The target is an archaeal Fe-S cluster assembly protein of the SUF system's NifU family.

Target sequence: MDLELYQENVMDHYKNPRGKKVMENATFSYTENNPLCGDEVTFYVRLDGDIIEEITFTGHGCAISLASASLLIEYLKGKEVDAIKEVTDDKIKALLGVPISHTRIKCALLSQKTVQKGLEEYNDTHN

Starting binder: NEELRRYLEDVLRRVEAGEMSREEVEREYRIVMRIAWPYMQNSDDHSLIDLMLDVLEKLKAAQ

This is the structural model for those sequences.
Amino acid sequence: MDLELYQENVMDHYKNPRGKKVMENATFSYTENNPLCGDEVTFYVRLDGDIIEEITFTGHGCAISLASASLLIEYLKGKEVDAIKEVTDDKIKALLGVPISHTRIKCALLSQKTVQKGLEEYNDTHN
Amino acid sequence: NEELRRYLEDVLRRVEAGEMSREEVEREYRIVMRIAWPYMQNSDDHSLIDLMLDVLEKLKAAQ
């Protein structure tokens, strides 16, 4: 894939974020902050059995963190809930498809951390 | 970054007015893309980022 096409895809996800809204009937939600850069994201997940029926986010932050949240939502929607556990740093980098600066790498990973902590908390509460 | 904003506004005006050749549209797209990508990684100025992305969209549509 051409590097320019990946850059355009990231720009599209920033400008036109997928699933940027509060979800009233979420199975779980979780908010995480990046204290180093001030980014904050909240993820909302609704499950139908073991399937991610809907996933959304709200928040504020740098363009890379917002685009990463949108890409992750597009990736996870419709998958089994265990896909959340399986997201790695390398998967996030692959979704972005372009090198991310040292100053923004933690921004790029915030969404992964948020949804994974949310699932972990949900599972702990429902055992 | 008032100089960058003025440049971007000028490109936007010209592309919307149909004042650019196809060669100029392609050249300006590459220039703005080369500015926009690093800027998104190094700045929190969403207003200027949004302007750059608007300019890129218009240039792409003019091809």

Every structure and binding outcome here is a computed prediction, and none has been measured.

## Mutant 1

Would binding suffer if the binder carried Trp37Val? Yes, it is predicted to suffer greatly. From the binder's second helix, Trp37 lies against the target's Gln7, Val10, Met11 and Val98. Valine keeps Gln7 and Val98 but loses Val10 and Met11, so it seems too small to cover this largely hydrophobic patch.

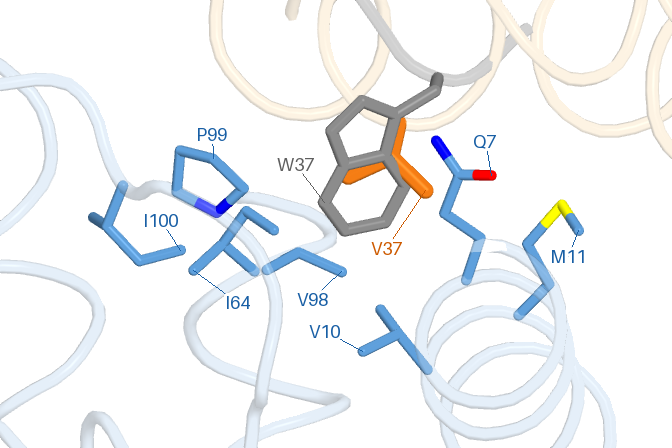
Trp37Val near the target's Gln7, Val10, Met11 and Val98, with the old side chain gray, the new one orange and target residues blue. These views use one predicted model apiece and draw its polar contacts as dashes; the text goes by what most predictions agree on, which may be fewer bonds.

## Mutant 2

In what direction, if any, does Tyr29His + Gln41Asn + Leu53Tyr move predicted binding? Sharply downward. In the working design, Tyr29 hydrogen-bonds to the target's Glu8, Gln41 to its Ser101 and Arg104, and Leu53 rests on its Met11, Tyr14 and Lys15. The mutant cannot be placed reliably on the target, so no contacts explain the drop.

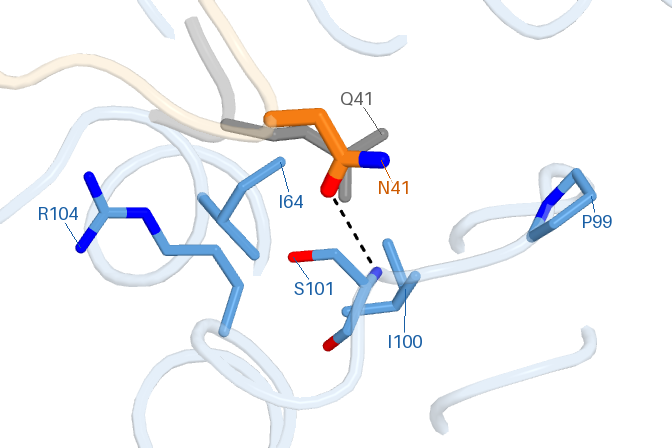
Gln41Asn near the target's Ile64, Ser101 and Arg104.

## Mutant 3

What would you expect from Met33Ala + Gln41Arg? Expect much weaker binding. Alanine gives up the hold Met33 has on the target's Glu8 and Met11. Arg41 keeps a backbone hydrogen bond to the target's Arg104 but loses Ile64 and Ser101. Lost surface and a positive charge near Arg104 could both contribute.

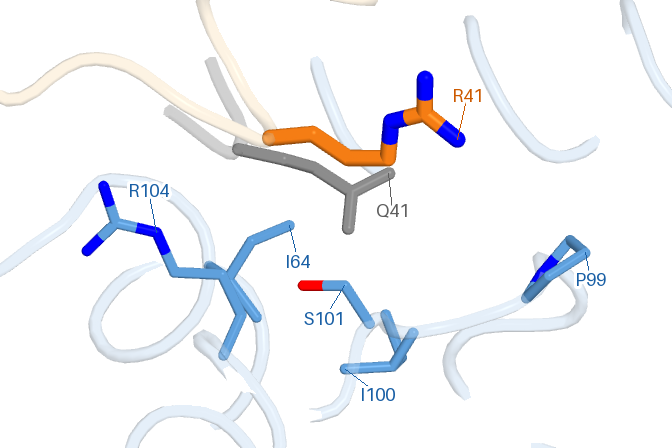
Gln41Arg near the target's Ile64, Ser101 and Arg104.

## Mutant 4

Does Tyr29Lys + Trp37Glu sacrifice binding strength? Yes, predicted strength falls. Lys29 loses the tyrosine's hydrogen bond to the target's Glu8 and forms no lasting salt bridge in its place. Glu37, like valine, misses the target's Val10 and Met11, and its charge probably suits that patch poorly.

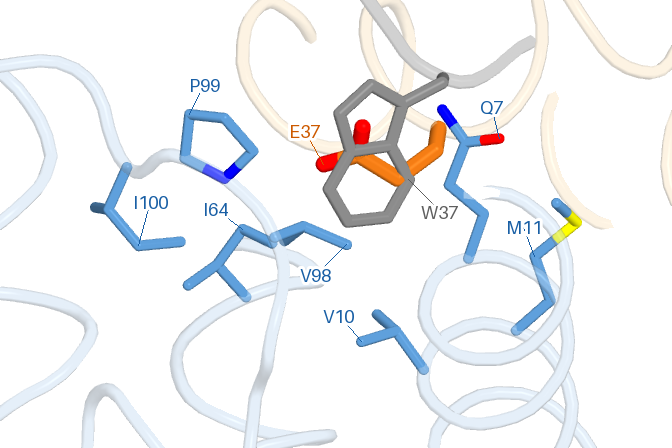
Trp37Glu near the target's Gln7, Val10, Met11 and Val98.

## Mutant 5

Does predicted binding rise after Asn42Ser + Asp54Glu + Leu56Phe? No, it falls. Position 42 only grazes the target either way. On the third helix, Phe56 adds the target's Glu8 to the leucine's contact with Met11, but Glu54 loses the aspartate's salt bridge to the target's Lys15. Keeping a charge does not guarantee keeping its pairing, though the cause of the drop is not isolated.

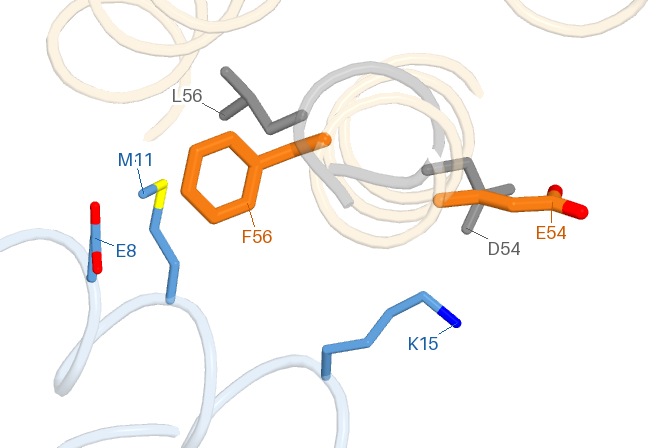
Leu56Phe and Asp54Glu near the target's Glu8, Met11 and Lys15.

## Mutant 6

Would Trp37Asn + Gln41Tyr + Asp44Tyr hurt binding? Yes, severely, by prediction. Asn37 retains only the target's Gln7, and Tyr41 gains its Val98 but stops bonding to its Ser101. In the binder's loop, Tyr44 trades a salt bridge with the target's Arg104 for contacts with its Cys37, Asp39, Gly61 and Cys62. These gains apparently cannot make up for the losses.

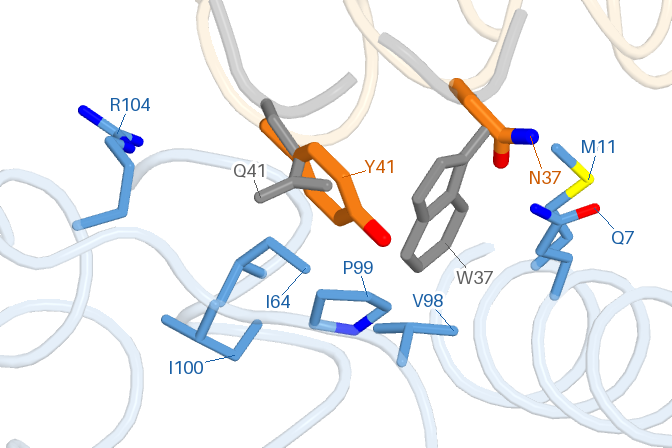
Gln41Tyr and Trp37Asn near the target's Gln7, Met11, Ile64 and Val98.

## Mutant 7

Which way, if any, does Met33His + Asn42Tyr move predicted binding? Upward. His33 keeps the methionine's contacts with the target's Glu8 and Met11 and extends to Glu4 and Gln7, a partly polar surface that plausibly suits a polar ring. Tyr42 settles against the target's Ser101, whereas asparagine only brushed Thr103 and Arg104. Either could be responsible, and both enter the working design.

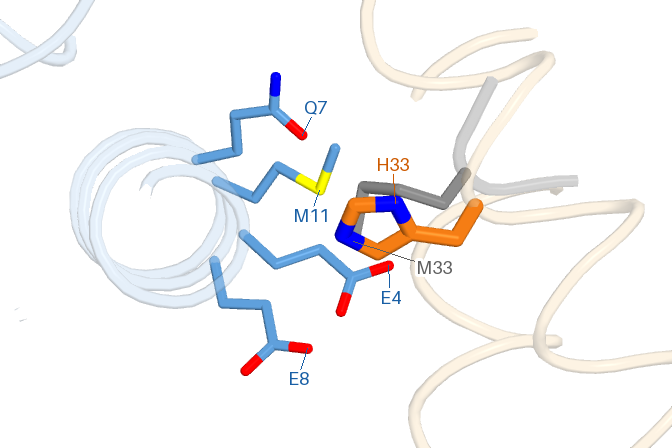
Met33His near the target's Glu4, Gln7, Glu8 and Met11.

## Mutant 8

What should you expect from Ile49Val? Expect far weaker binding. Ile49, on the third helix, leans on the target's Tyr14. Valine, one carbon shorter, loses that contact and only skims the target's Ala63. The binder's Met40 also parts from the target's Val10 and Tyr14, suggesting that this small deletion unsettles the surrounding hydrophobic packing.

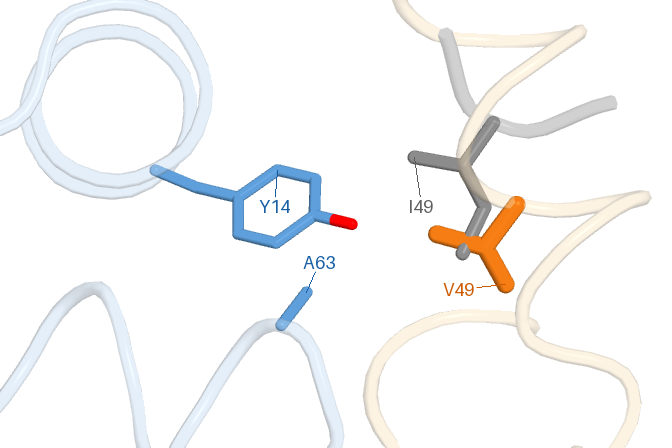
Ile49Val near the target's Tyr14 and Ala63.

## Mutant 9

Does Gln41Glu + Asp54Glu + Lys60Arg cost binding strength? No, predicted strength is roughly preserved. Glu41 loses hydrogen bonds to the target's Pro99 and Ser101, gains contact with Ile64 and keeps the backbone bond to Arg104. Glu54 and Arg60 give up salt bridges to the target's Lys15 and Glu8. These polar links may be dispensable, or their loss may be offset. The working design stays as it is.

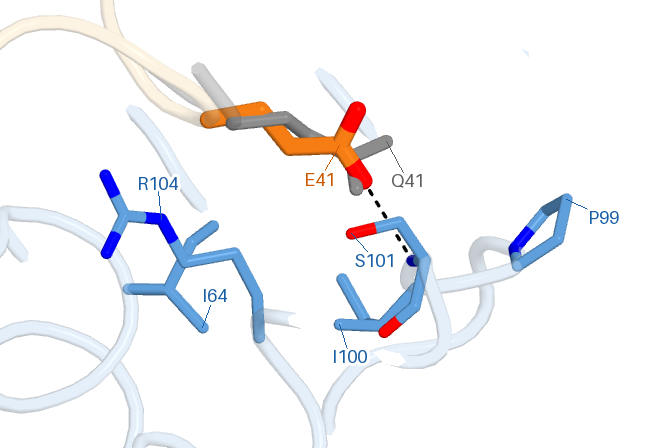
Gln41Glu near the target's Ile64, Pro99, Ser101 and Arg104.

## Mutant 10

Is binding predicted to rise after Glu57Phe? Yes, it rises. Glu57, on the third helix, hardly reaches the target's Lys15 and Asn16. Phenylalanine lies across its Glu8, Met11, Asp12 and Lys15, and the binder's Leu56 regains contact with Met11. The ring probably helps by covering methionine and the carbon portions of the charged side chains. Phe57 joins the working design.

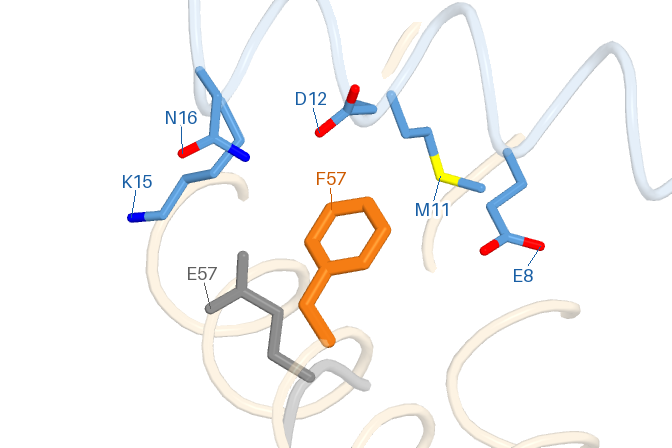
Glu57Phe near the target's Glu8, Met11, Asp12 and Lys15.

## Mutant 11

Would binding suffer with His33Asn + Met40Leu + Leu53Tyr? Yes, a large loss is predicted. Asn33 exchanges the histidine's broad contact for a hydrogen bond to the target's Gln7. Leu40 leaves the target's Val10, Met11 and Tyr14, touching Ala63 and Ile64, while Tyr53 swaps Met11 for Ala63. Even the binder's Trp37 loses Met11, and uncovering that residue is a likely cause.

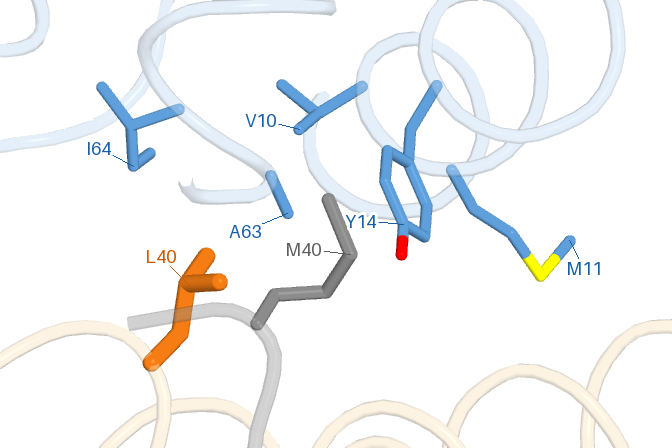
Met40Leu near the target's Val10, Met11, Tyr14, Ala63 and Ile64.

## Mutant 12

Where, if anywhere, does His33Tyr + Ser43Asn + Lys60Tyr take predicted binding? Far downward. Tyr33 keeps the histidine's contacts and adds the target's Glu8 and a hydrogen bond to Gln7, while position 43 stays marginal. Tyr60 loses the lysine's salt bridge and packing with Glu8. That may matter, but mutant 9 tolerates losing the bridge, so the contacts explain this drop only partly.

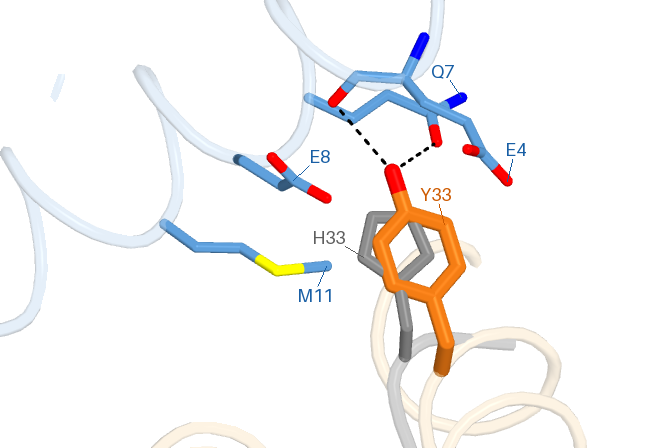
His33Tyr near the target's Glu4, Gln7, Glu8 and Met11.

## Mutant 13

What would you expect of Glu23Ala? Expect roughly unchanged binding. Neither side chain at this second-helix position makes lasting contact with the target, which probably explains the indifference. The working design keeps Glu23.

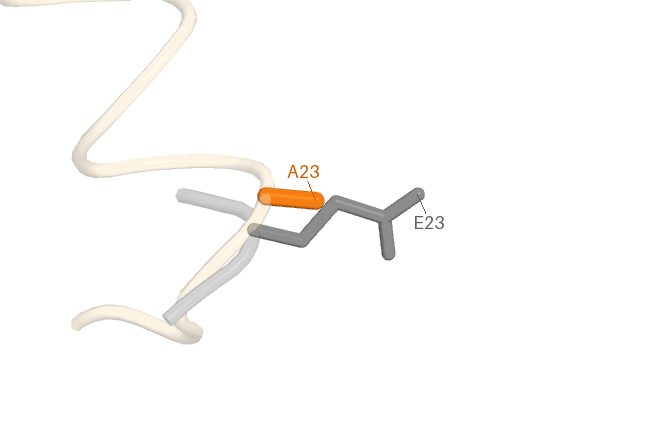
Glu23Ala, with no target residue close enough to draw.

## Mutant 14

Does Ala36Leu + Asp44Ser + Asp50Gln sacrifice strength? Yes, a great deal in the prediction. Leu36 makes fuller contact with the target's Met11, but Ser44 loses the salt bridge to its Arg104 and Gln50 the hydrogen bond to its Tyr14. The binder's His46 also lets go of the target's Tyr14 and Gly61. Disruption around Tyr14 is a plausible cause.

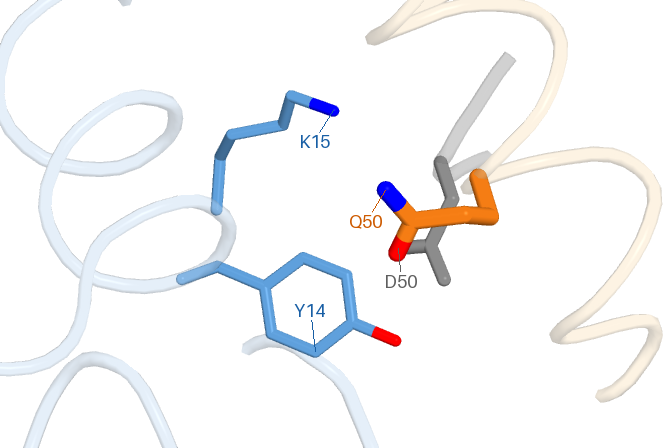
Asp50Gln near the target's Tyr14 and Lys15.

## Mutant 15

Does predicted binding go up after Glu3Pro + Pro38Ser + Leu53Ile? Yes, it does. Positions 3 and 38 have no lasting target contact before or after, and Ile53 touches the target's Met11, Tyr14 and Lys15 as leucine did. The binder's Ala36 gains Met11 while Phe57 loses it. The contacts offer no clear explanation, though removing a proline from the second helix might help its shape. All three replacements enter the working design.

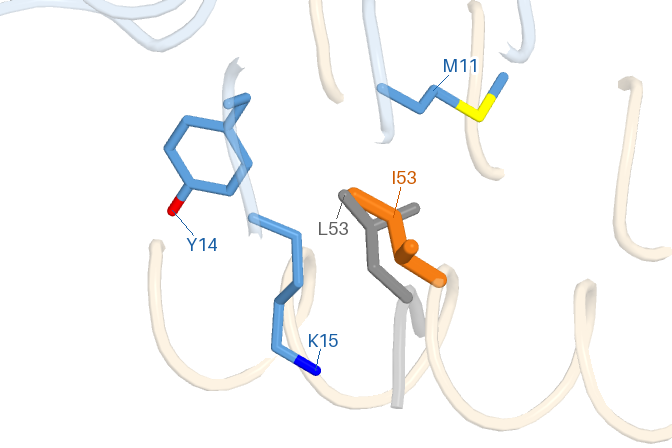
Leu53Ile near the target's Met11, Tyr14 and Lys15.

## Mutant 16

Would Trp37Val + Gln41Thr + Phe57Ile harm binding? Yes, it is predicted to weaken greatly. In the working design, Trp37 covers its patch and the target's Ile100, Gln41's backbone bonds to the target's Arg104, and Phe57 lies on its Glu8 and Asp12. No dependable arrangement emerges for the mutant, but Trp37Val alone is already very costly in mutant 1.

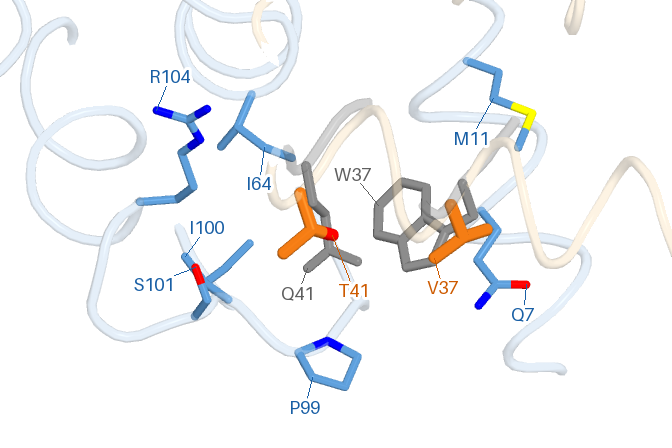
Trp37Val and Gln41Thr near the target's Gln7, Met11, Ile100 and Arg104.

## Mutant 17

In which direction, if any, does Asp50Pro + Asp54Asn shift predicted binding? Steeply downward. Asp50 hydrogen-bonds to the target's Tyr14 and lies against Tyr14 and Lys15, whereas proline only grazes Tyr14. Neutral Asn54 loses the salt bridge to Lys15. Proline also lacks the backbone hydrogen a helix relies on, so it may distort the third helix.

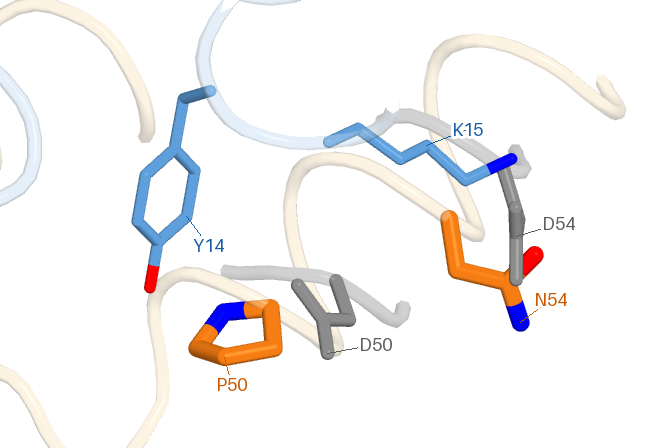
Asp50Pro and Asp54Asn near the target's Tyr14 and Lys15.

## Mutant 18

What should you expect from Ile49Met + Asp50Pro? Expect much weaker binding. Met49 preserves contact with the target's Tyr14, but Pro50 touches only its Lys15, and the hydrogen bonds from positions 46 and 50 to Tyr14 both vanish. Proline is shared with the previous mutant and is the likelier cause, though it is never tried alone.

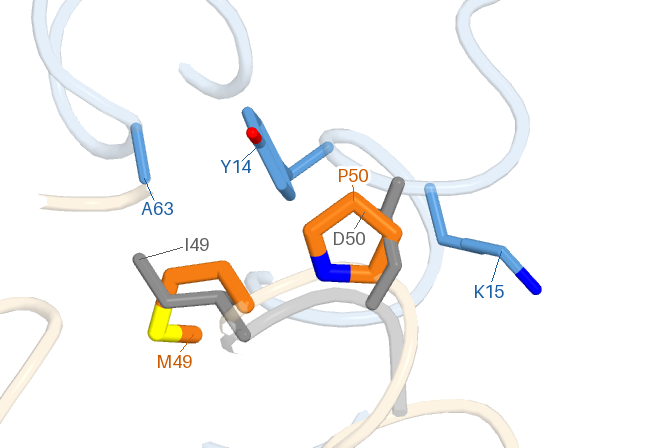
Asp50Pro and Ile49Met near the target's Tyr14, Lys15 and Ala63.

## What does this target want?

The best design is mutant 15, which carries Glu3Pro + Met33His + Pro38Ser + Asn42Tyr + Leu53Ile + Glu57Phe. It is predicted to bind far better than the start, with a confidently modelled interface.

Final binder: NEPLRRYLEDVLRRVEAGEMSREEVEREYRIVHRIAWSYMQYSDDHSLIDLMIDVLFKLKAAQ

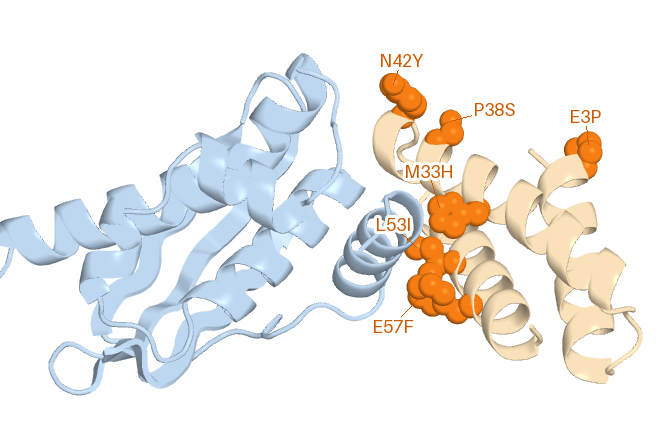
The whole final complex, with the target pale blue, the binder pale orange and side chains that differ from the start as orange spheres.

The predictions favor hydrophobic coverage of the target's Val10, Met11 and Tyr14 by the binder's second and third helices. Single replacements give the clearest evidence: a large ring at 37, isoleucine over valine at 49, and phenylalanine over glutamate at 57. Combined replacements suggest keeping flexible methionine at 40, an aliphatic side chain at 53 and histidine at 33.

Around that core, the favored design has His46 and Asp50 hydrogen-bonding to the target's Tyr14. Its outer links, Asp54 to the target's Lys15, Tyr29 and Lys60 to its Glu8, and Gln41 to its Arg104, have less certain individual value.

The predictions argue against shrinking positions 37 or 49, placing proline at 50, and gaining contacts at the edge while uncovering the target's Met11 or Tyr14.